# Reading a nanobody interface with a Clostridium anti-sigma factor antagonist

The target is an anti-sigma factor antagonist from Clostridium: MNVNIKDMEDKKYIQLIGNLDGNSSNDVTEQVLDILNENNNIVIDMGKCPYVSSAGLRSLLTIGKTIKLKSGHMNIINLSEDVKEIMEITGFSGIFKGFED

The starting binder is a nanobody (VHH): EVQVVESGGGLVQPGGSLRLSCAASGFIPPGVNDVIAWYRQAPGNQHERVAIINKGGYSHYPDSVKGRFTISRDNAKNTGYLQMNSLKSEDTAVYYCARLLFDIGGWEFSFYWGQGTQVTVSS

This is the structural model for those sequences.
Amino acid sequence: MNVNIKDMEDKKYIQLIGNLDGNSSNDVTEQVLDILNENNNIVIDMGKCPYVSSAGLRSLLTIGKTIKLKSGHMNIINLSEDVKEIMEITGFSGIFKGFED
Amino acid sequence: EVQVVESGGGLVQPGGSLRLSCAASGFIPPGVNDVIAWYRQAPGNQHERVAIINKGGYSHYPDSVKGRFTISRDNAKNTGYLQMNSLKSEDTAVYYCARLLFDIGGWEFSFYWGQGTQVTVSS
């Protein structure tokens, strides 16, 4: 799992490359939480993240909860159809939808 | 606290069938999104999700088992099932049931695993 970070005008762009699973999810969480100390407005690009485990979903929820506590904004883009279905089945897309607004 | 117990594993010949059960006990708060998932792990491998189903019955399978495995649930009994048909040697693994309880409005989740049940497919 690689995490690419780019500054955009008023937000941080974060690209996840590889699986978000029990091997990668703790490291991804730590890196994103560190970014939230600098900027509460982020975009997570999952276009190269083909698989999300239960641990991966926990990581995304932890990140989302932290952004809500900091009154920030998170947008998740480029979900694969497979991952999108998992997020809909678990109800996680309700969190994603609320943050897009 | 929720406890999860799997059963139904065993030894079966290729082409055979098994039905796994996933019983949950303890308090499940009303209004949570209660998701049942089955994972498997062969020696030396990572966990692979083989089926997932939400409270409303919406399910998903990876290509490796699609058409052969069917997840179902009986919400009144807090029990999930995995029907495994047309079993192959590569399906040999310990199968784990997980309960994922998401309180989306409260931003909380709980994650409970069973101890696993061995499935061995051998000629």

Residues are numbered sequentially along each chain, not by an antibody scheme. The target site is mostly helical. One side runs from Ser54 through Leu57, Arg58 and Leu61 to Lys65 and Lys68, mixing hydrophobic and basic side chains. The other sets acidic Asp82, Glu85 and Glu88 beside Ile86, Ile89 and Thr90, followed by Phe92 and Ile95. The binder's CDR2 loop faces the acidic side, CDR1 touches Thr90, and CDR3 spans from Thr90 to the basic side. Framework residues also take part.

Every statement about binding here rests on the computed quality of a modelled interface, and neither structures nor outcomes have been checked by experiment. Each variant is built on, and compared with, the current lead, which is initially the starting binder.

## Tryptophan in place of Leu100

Leu100, in the binder's CDR3, only grazes target Ser54. With tryptophan here the variant ranks about the same, so leucine stays.

The large ring rests against target Ser54, Leu57 and Thr90, and binder Ile52 picks up target Ile86. However, binder Tyr39 loses its hydrogen bond to Ser54, and binder Phe111 leaves target Arg58. The gains and losses may cancel.

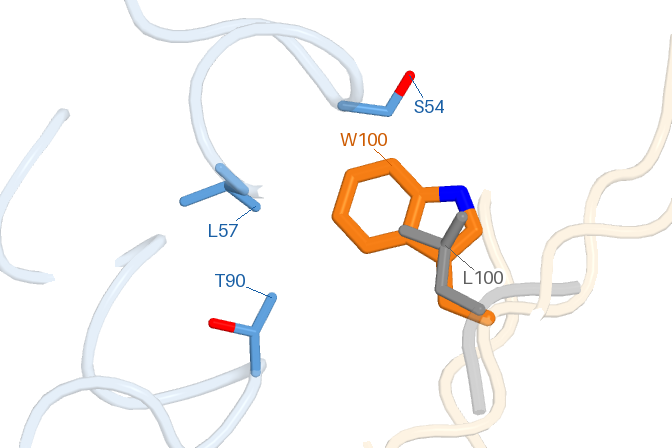
Tryptophan in place of Leu100, with the old side chain gray, the new one orange, and target Ser54, Leu57 and Thr90 blue. Each close-up shows one of several predicted models, with close polar atoms joined by dashes; the text goes by what most predictions agree on, which may be fewer bonds.

## Asparagine in place of Trp107

Trp107 in CDR3 lies across target Leu61, Gly64, Lys65, Lys68, Ile95 and Phe99. Predicted binding is weaker with asparagine, and the substitution is dropped.

The variant has no reliable pose from which to read contacts. A small amide probably cannot cover the nonpolar surface, lysine stems included, that the indole ring covers.

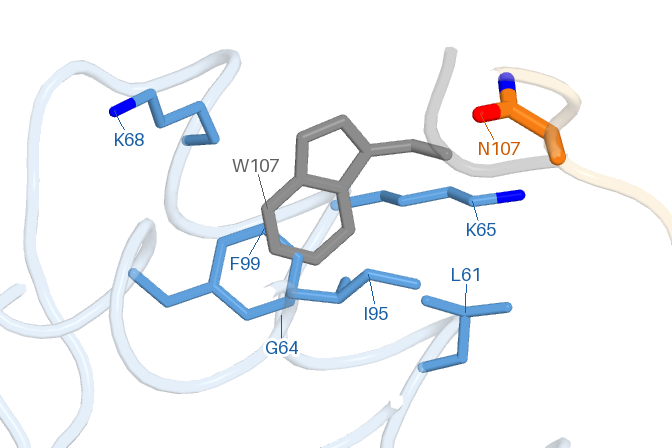
Asparagine in place of Trp107, with target Leu61, Gly64, Lys65, Lys68, Ile95 and Phe99.

## Tryptophan in place of Val35

Val35 in CDR1 brushes target Ile89 and Thr90. The tryptophan variant ranks worse, and valine is kept.

Its placement on the target is uncertain, but crowding is a plausible cause: a residue with little contact does not necessarily have room to grow.

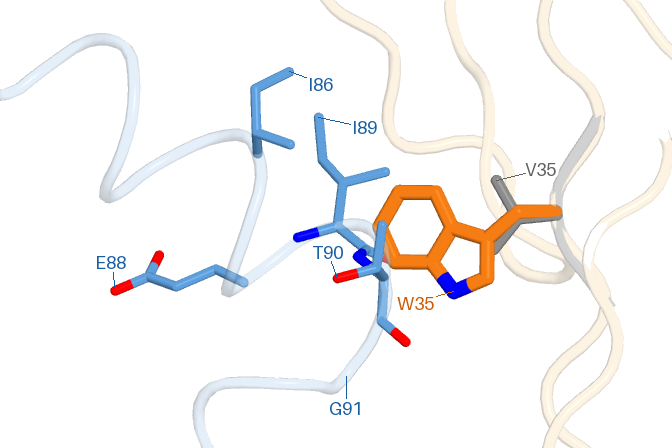
Tryptophan in place of Val35, overlaid on the earlier design's pose near target Ile86, Ile89 and Thr90.

## Glutamate in place of Phe109

The ring of CDR3 Phe109 sits against target Arg58 and Leu61. Glutamate is predicted to destabilize the complex and is not adopted.

No dependable pose emerges. Although an acid might pair with the arginine, the result suggests that nonpolar packing beside Leu61 matters more.

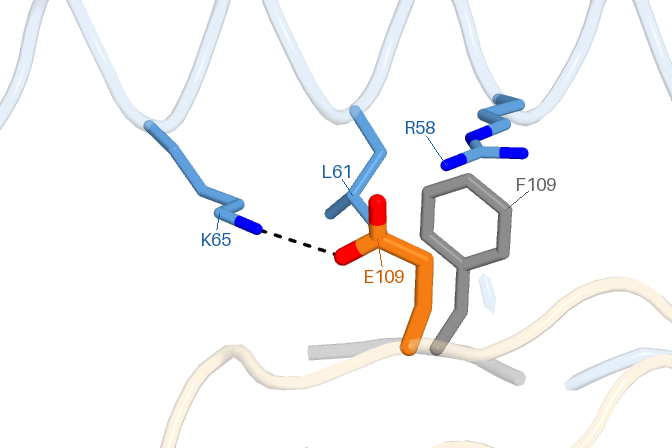
Glutamate in place of Phe109, with target Arg58, Leu61 and Lys65.

## Methionine in place of Phe109

Methionine now replaces the same ring beside target Arg58 and Leu61. Predicted affinity rises, and this variant becomes the current lead.

Met109 keeps those partners and also reaches target Leu57, while binder Ile52 gains contact with target Ile86. A flexible hydrophobic chain probably follows the helix surface more closely than a rigid ring can.

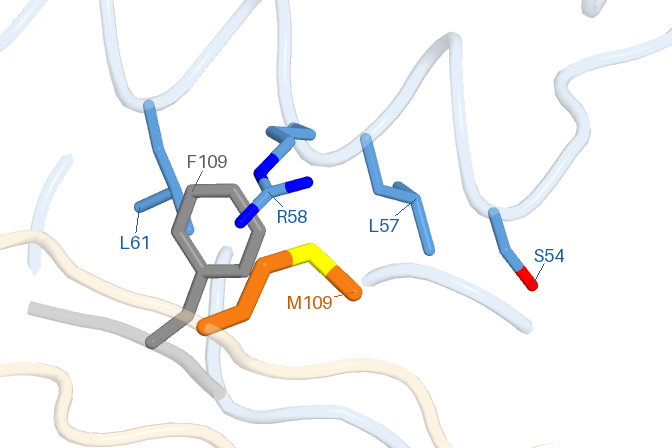
Methionine in place of Phe109, with target Ser54, Leu57, Arg58 and Leu61.

## Tryptophan in place of Met109

Binder Met109 nestles among target Leu57, Arg58 and Leu61. Exchanging it for tryptophan makes predicted binding far weaker, so methionine stays.

The complex cannot be modelled with confidence. Hydrophobicity alone seems insufficient here, and the indole may be too bulky and stiff for the space.

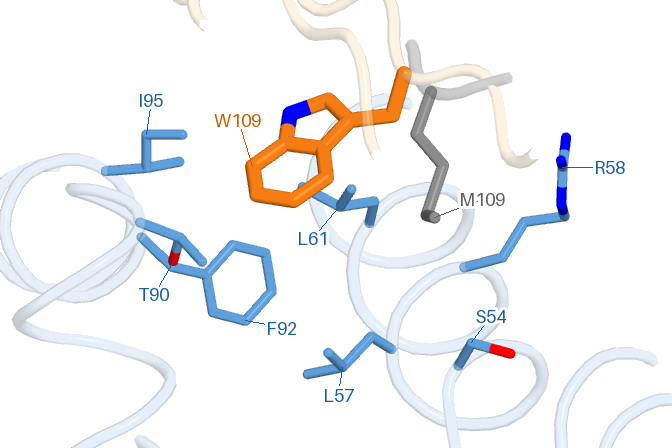
Tryptophan in place of Met109, amid target residues including Leu57, Arg58, Leu61 and Phe92.

## Threonine in place of Asn33

In the current lead, CDR1 Asn33 hydrogen-bonds to the backbone of target Ile89 and Thr90. Threonine leaves the ranking essentially unchanged and is not carried forward.

Thr33 only skims Thr90, and binder Ile104 loses contact with target Gly91. The asparagine's hydrogen bonds may bring little net benefit, as often happens when water can satisfy the same groups.

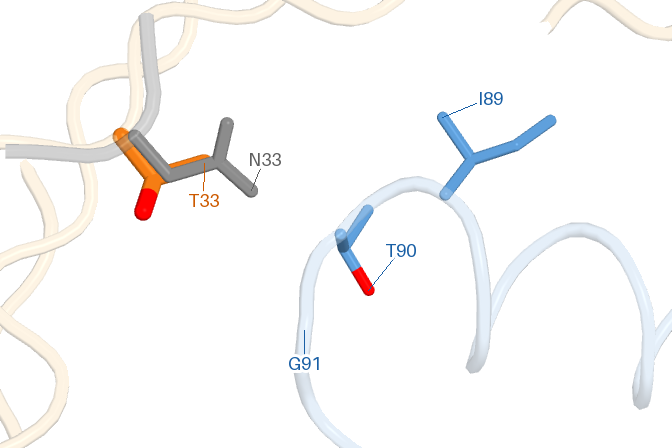
Threonine in place of Asn33, with target Ile89, Thr90 and Gly91.

## Tyrosine in place of Glu108

Glu108 in CDR3 forms a salt bridge with target Lys65. With tyrosine, predicted affinity falls sharply, and the current lead stands.

There is no trustworthy pose to inspect. The missing negative charge is a likely cause, though this variant alone cannot separate that from the bulk of the ring.

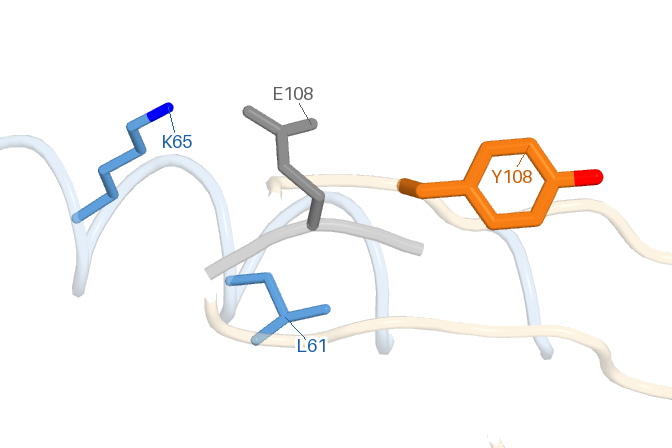
Tyrosine in place of Glu108, with target Leu61 and Lys65.

## Leucine in place of Glu108

Leucine is closer in size to the glutamate that pairs with target Lys65. This variant ranks far worse, and Glu108 is retained.

Again the binding geometry is unresolved. Since an aromatic and an aliphatic replacement both do badly, loss of the charge pair is the simplest shared explanation.

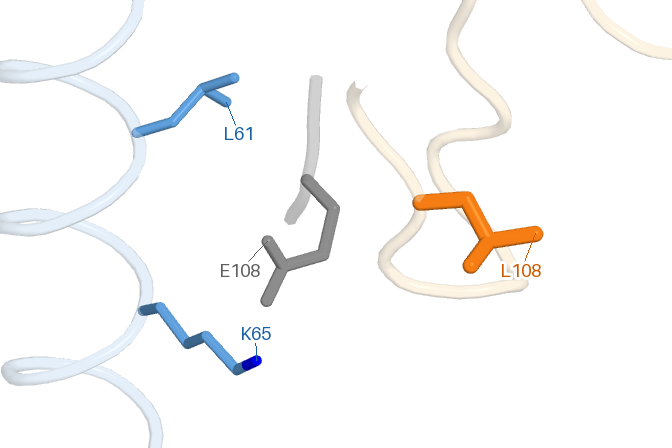
Leucine in place of Glu108, overlaid on the earlier design's pose with target Leu61 and Lys65.

## Arginine in place of Tyr58

The binder's Tyr58, in CDR2, makes only glancing contact with target Ile89. Arginine is predicted to stabilize the complex and joins Met109 in the current lead.

Binder Arg58 forms salt bridges with target Glu85 and Glu88 and lies against Glu88 and Ile89. Its long stem and positive tip appear well suited to a nonpolar patch bordered by acids. The gain comes even though binder Phe111 loses contact with the target's own Arg58.

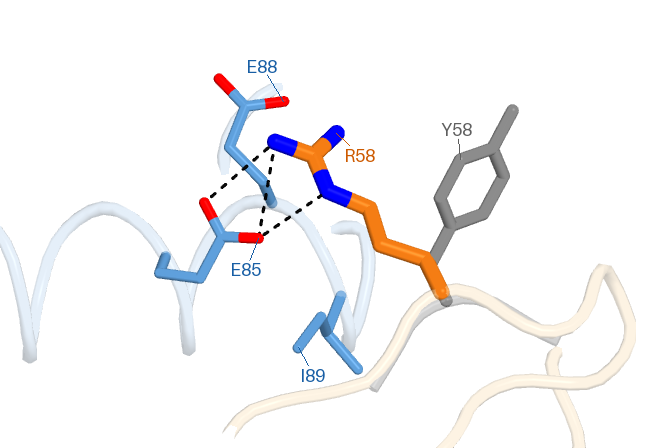
Arginine in place of binder Tyr58, with target Glu85, Glu88 and Ile89.

## Aspartate in place of Ser110

Ser110 in CDR3 has no consistent contact with the target. Predicted binding is about the same with aspartate, so serine remains.

Asp110 just reaches target Arg58, without forming a salt bridge. Opposite charges probably need suitable geometry as well as proximity to help.

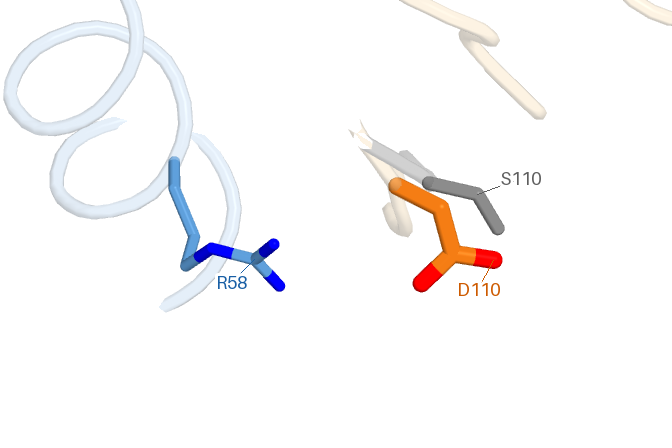
Aspartate in place of Ser110, with target Arg58.

## Glutamine in place of Ile52

Ile52 in CDR2 presses against target Ile86 and Ile89. Glutamine is predicted to destabilize the complex severely and is discarded.

The variant yields no convincing pose. An amide in this hydrophobic cluster would likely give up water without finding hydrogen-bond partners in return.

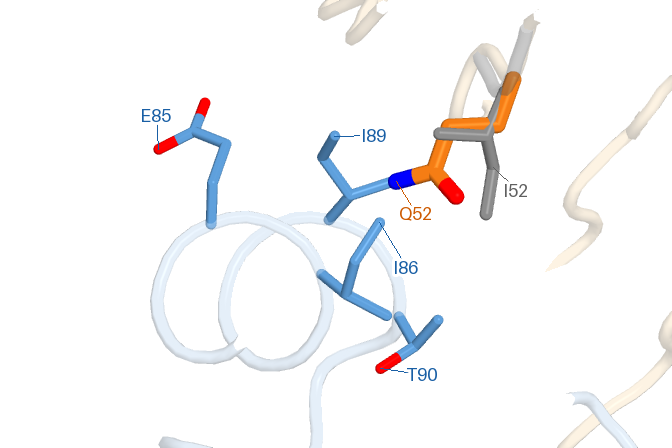
Glutamine in place of Ile52, overlaid on the earlier design's pose with target Glu85, Ile86, Ile89 and Thr90.

## Asparagine in place of binder Arg58

Binder Arg58 pairs with target Glu85 and Glu88 and leans on Ile89. Predicted affinity falls with asparagine, so arginine stays.

Asn58 has only a faint contact with Ile89, although binder Phe111 regains target Arg58. That recovery apparently cannot make up for the lost salt bridges and packing.

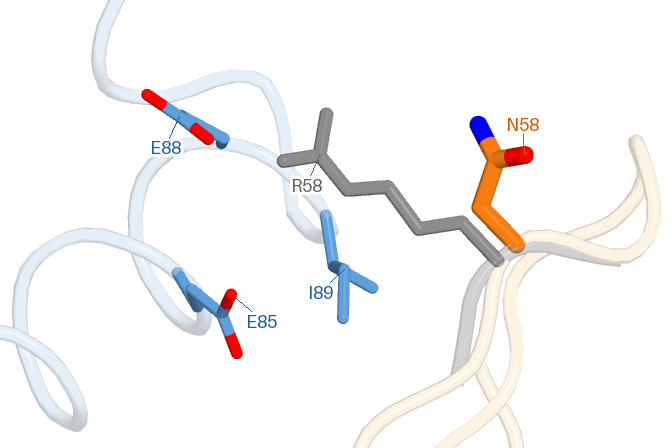
Asparagine in place of binder Arg58, with target Glu85, Glu88 and Ile89.

## Leucine in place of Val35

Leucine is one carbon larger than binder Val35, which lightly touches target Ile89 and Thr90. The variant ranks worse and is set aside.

Leu35 does pack against both residues, but binder Trp107 loses a contact it makes in the current lead with target Phe96. Together with the tryptophan result at position 35, this suggests that extra bulk here disturbs the fit elsewhere.

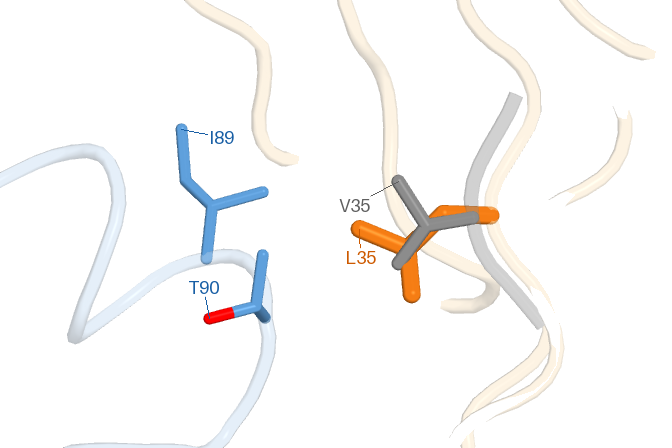
Leucine in place of Val35, with target Ile89 and Thr90.

## Methionine in place of Phe102

Phe102 in CDR3 contacts target Leu57, Thr90 and Phe92. Predicted affinity holds roughly steady with methionine, and the current lead is unchanged.

Met102 retains only Phe92, while binder Leu100 settles against target Ser54 and binder Phe111 against target Arg58. These neighbouring adjustments may compensate for the missing ring.

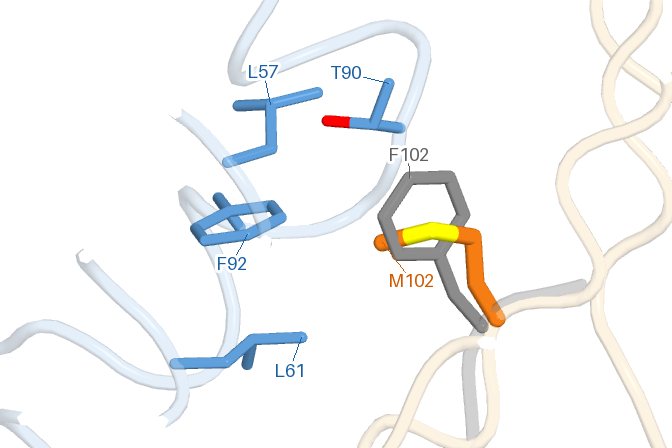
Methionine in place of Phe102, with target Leu57, Leu61, Thr90 and Phe92.

## Glutamine in place of Trp107

In the current lead, binder Trp107 covers target Gly64, Lys65, Lys68, Ile95 and Phe96. Glutamine gives much weaker predicted binding, and tryptophan is kept.

As with asparagine, the pose is unreliable. Neither amide stands in for the indole, which points to a need for a broad, largely nonpolar face.

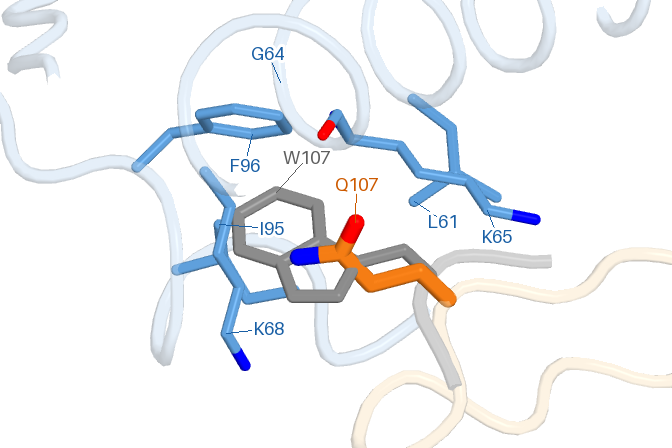
Glutamine in place of Trp107, with target Leu61, Gly64, Lys65, Lys68, Ile95 and Phe96.

## Glutamine in place of binder Arg58

Glutamine, longer than asparagine but also neutral, replaces the arginine that engages target Glu85, Glu88 and Ile89. The result ranks worse than the current lead, which keeps arginine.

Gln58 merely brushes Glu88 and Ile89. Arginine has now outranked tyrosine and both amides, so positive charge combined with reach is probably what counts.

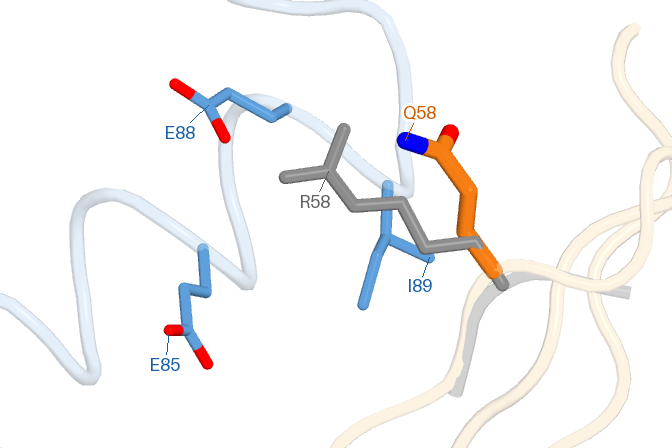
Glutamine in place of binder Arg58, with target Glu85, Glu88 and Ile89.

## Aspartate in place of Ile104

Ile104 in CDR3 rests on target Gly91 and Ile95. Aspartate makes no appreciable difference to the ranking, and isoleucine remains.

Asp104 has no lasting target contact. Binder Asn33 also loses its hydrogen bond to the backbone of target Thr90, and binder Phe102 parts from target Leu57. The contacts do not explain why these losses are tolerated.

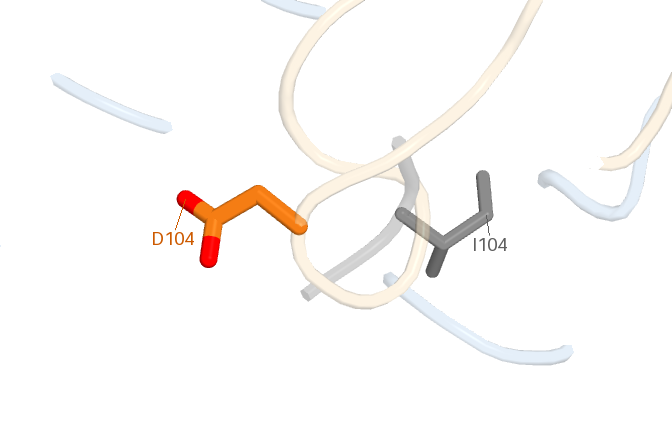
Aspartate in place of Ile104, with the old binder overlaid on the new pose and no target residue near enough to draw.

## Glutamine in place of Phe111

Phe111 in CDR3 sits against target Ser54 in the current lead. With glutamine, predicted binding is stronger, and the substitution is carried forward.

Gln111 hydrogen-bonds to Ser54. Binder Tyr39 gains a hydrogen bond to that serine's backbone, binder Leu100 packs against the serine, and binder Arg49 adds a backbone hydrogen bond with target Tyr51. An amide likely suits this small polar residue better than a phenyl ring does, and may let its neighbours settle closer.

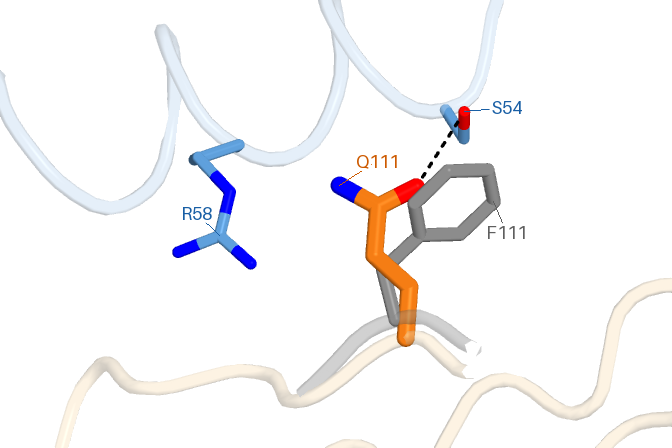
Glutamine in place of Phe111, with target Ser54 and Arg58.

## The resulting design

The best design of the series carries arginine in place of Tyr58, methionine in place of Phe109 and glutamine in place of Phe111. It ranks far better than the starting binder, and its interface is predicted with confidence.

Its sequence is: EVQVVESGGGLVQPGGSLRLSCAASGFIPPGVNDVIAWYRQAPGNQHERVAIINKGGRSHYPDSVKGRFTISRDNAKNTGYLQMNSLKSEDTAVYYCARLLFDIGGWEMSQYWGQGTQVTVSS

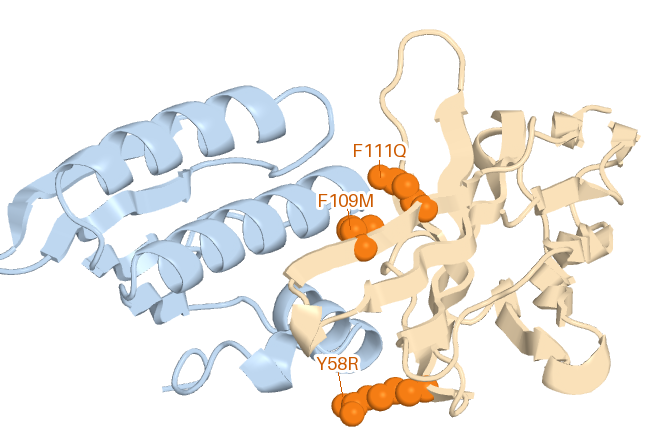
The whole final complex, with the target pale blue, the binder pale orange and the side chains that differ from the start as orange spheres.

## What this target wants from a binder

On the target's basic side, the predictions favor a broad aromatic face at binder position 107, an acid at 108 to pair with target Lys65, and a flexible hydrophobic chain at 109 to fit target Leu57, Arg58 and Leu61. Tryptophan, glutamate and methionine fill those roles. Beside target Ser54, they prefer a hydrogen-bonding glutamine to phenylalanine at binder position 111.

On the acidic side, they favor hydrophobic binder Ile52 against target Ile86 and Ile89, and a long, positive side chain at binder position 58 to reach target Glu85 and Glu88. Binder Tyr39, Gln46, Arg49, Asn54 and His60 add modelled hydrogen bonds, but no variant tests their importance.

The predictions argue against enlarging binder Val35, putting an amide at 52, 58 or 107, removing the charge at 108, or placing an acid or a very bulky ring at 109. Binder positions 33, 100, 102, 104 and 110 each tolerate the one substitution tried, without benefit. Extra contact alone does not reliably improve the ranking: the favored side chains match the local charge, polarity and space.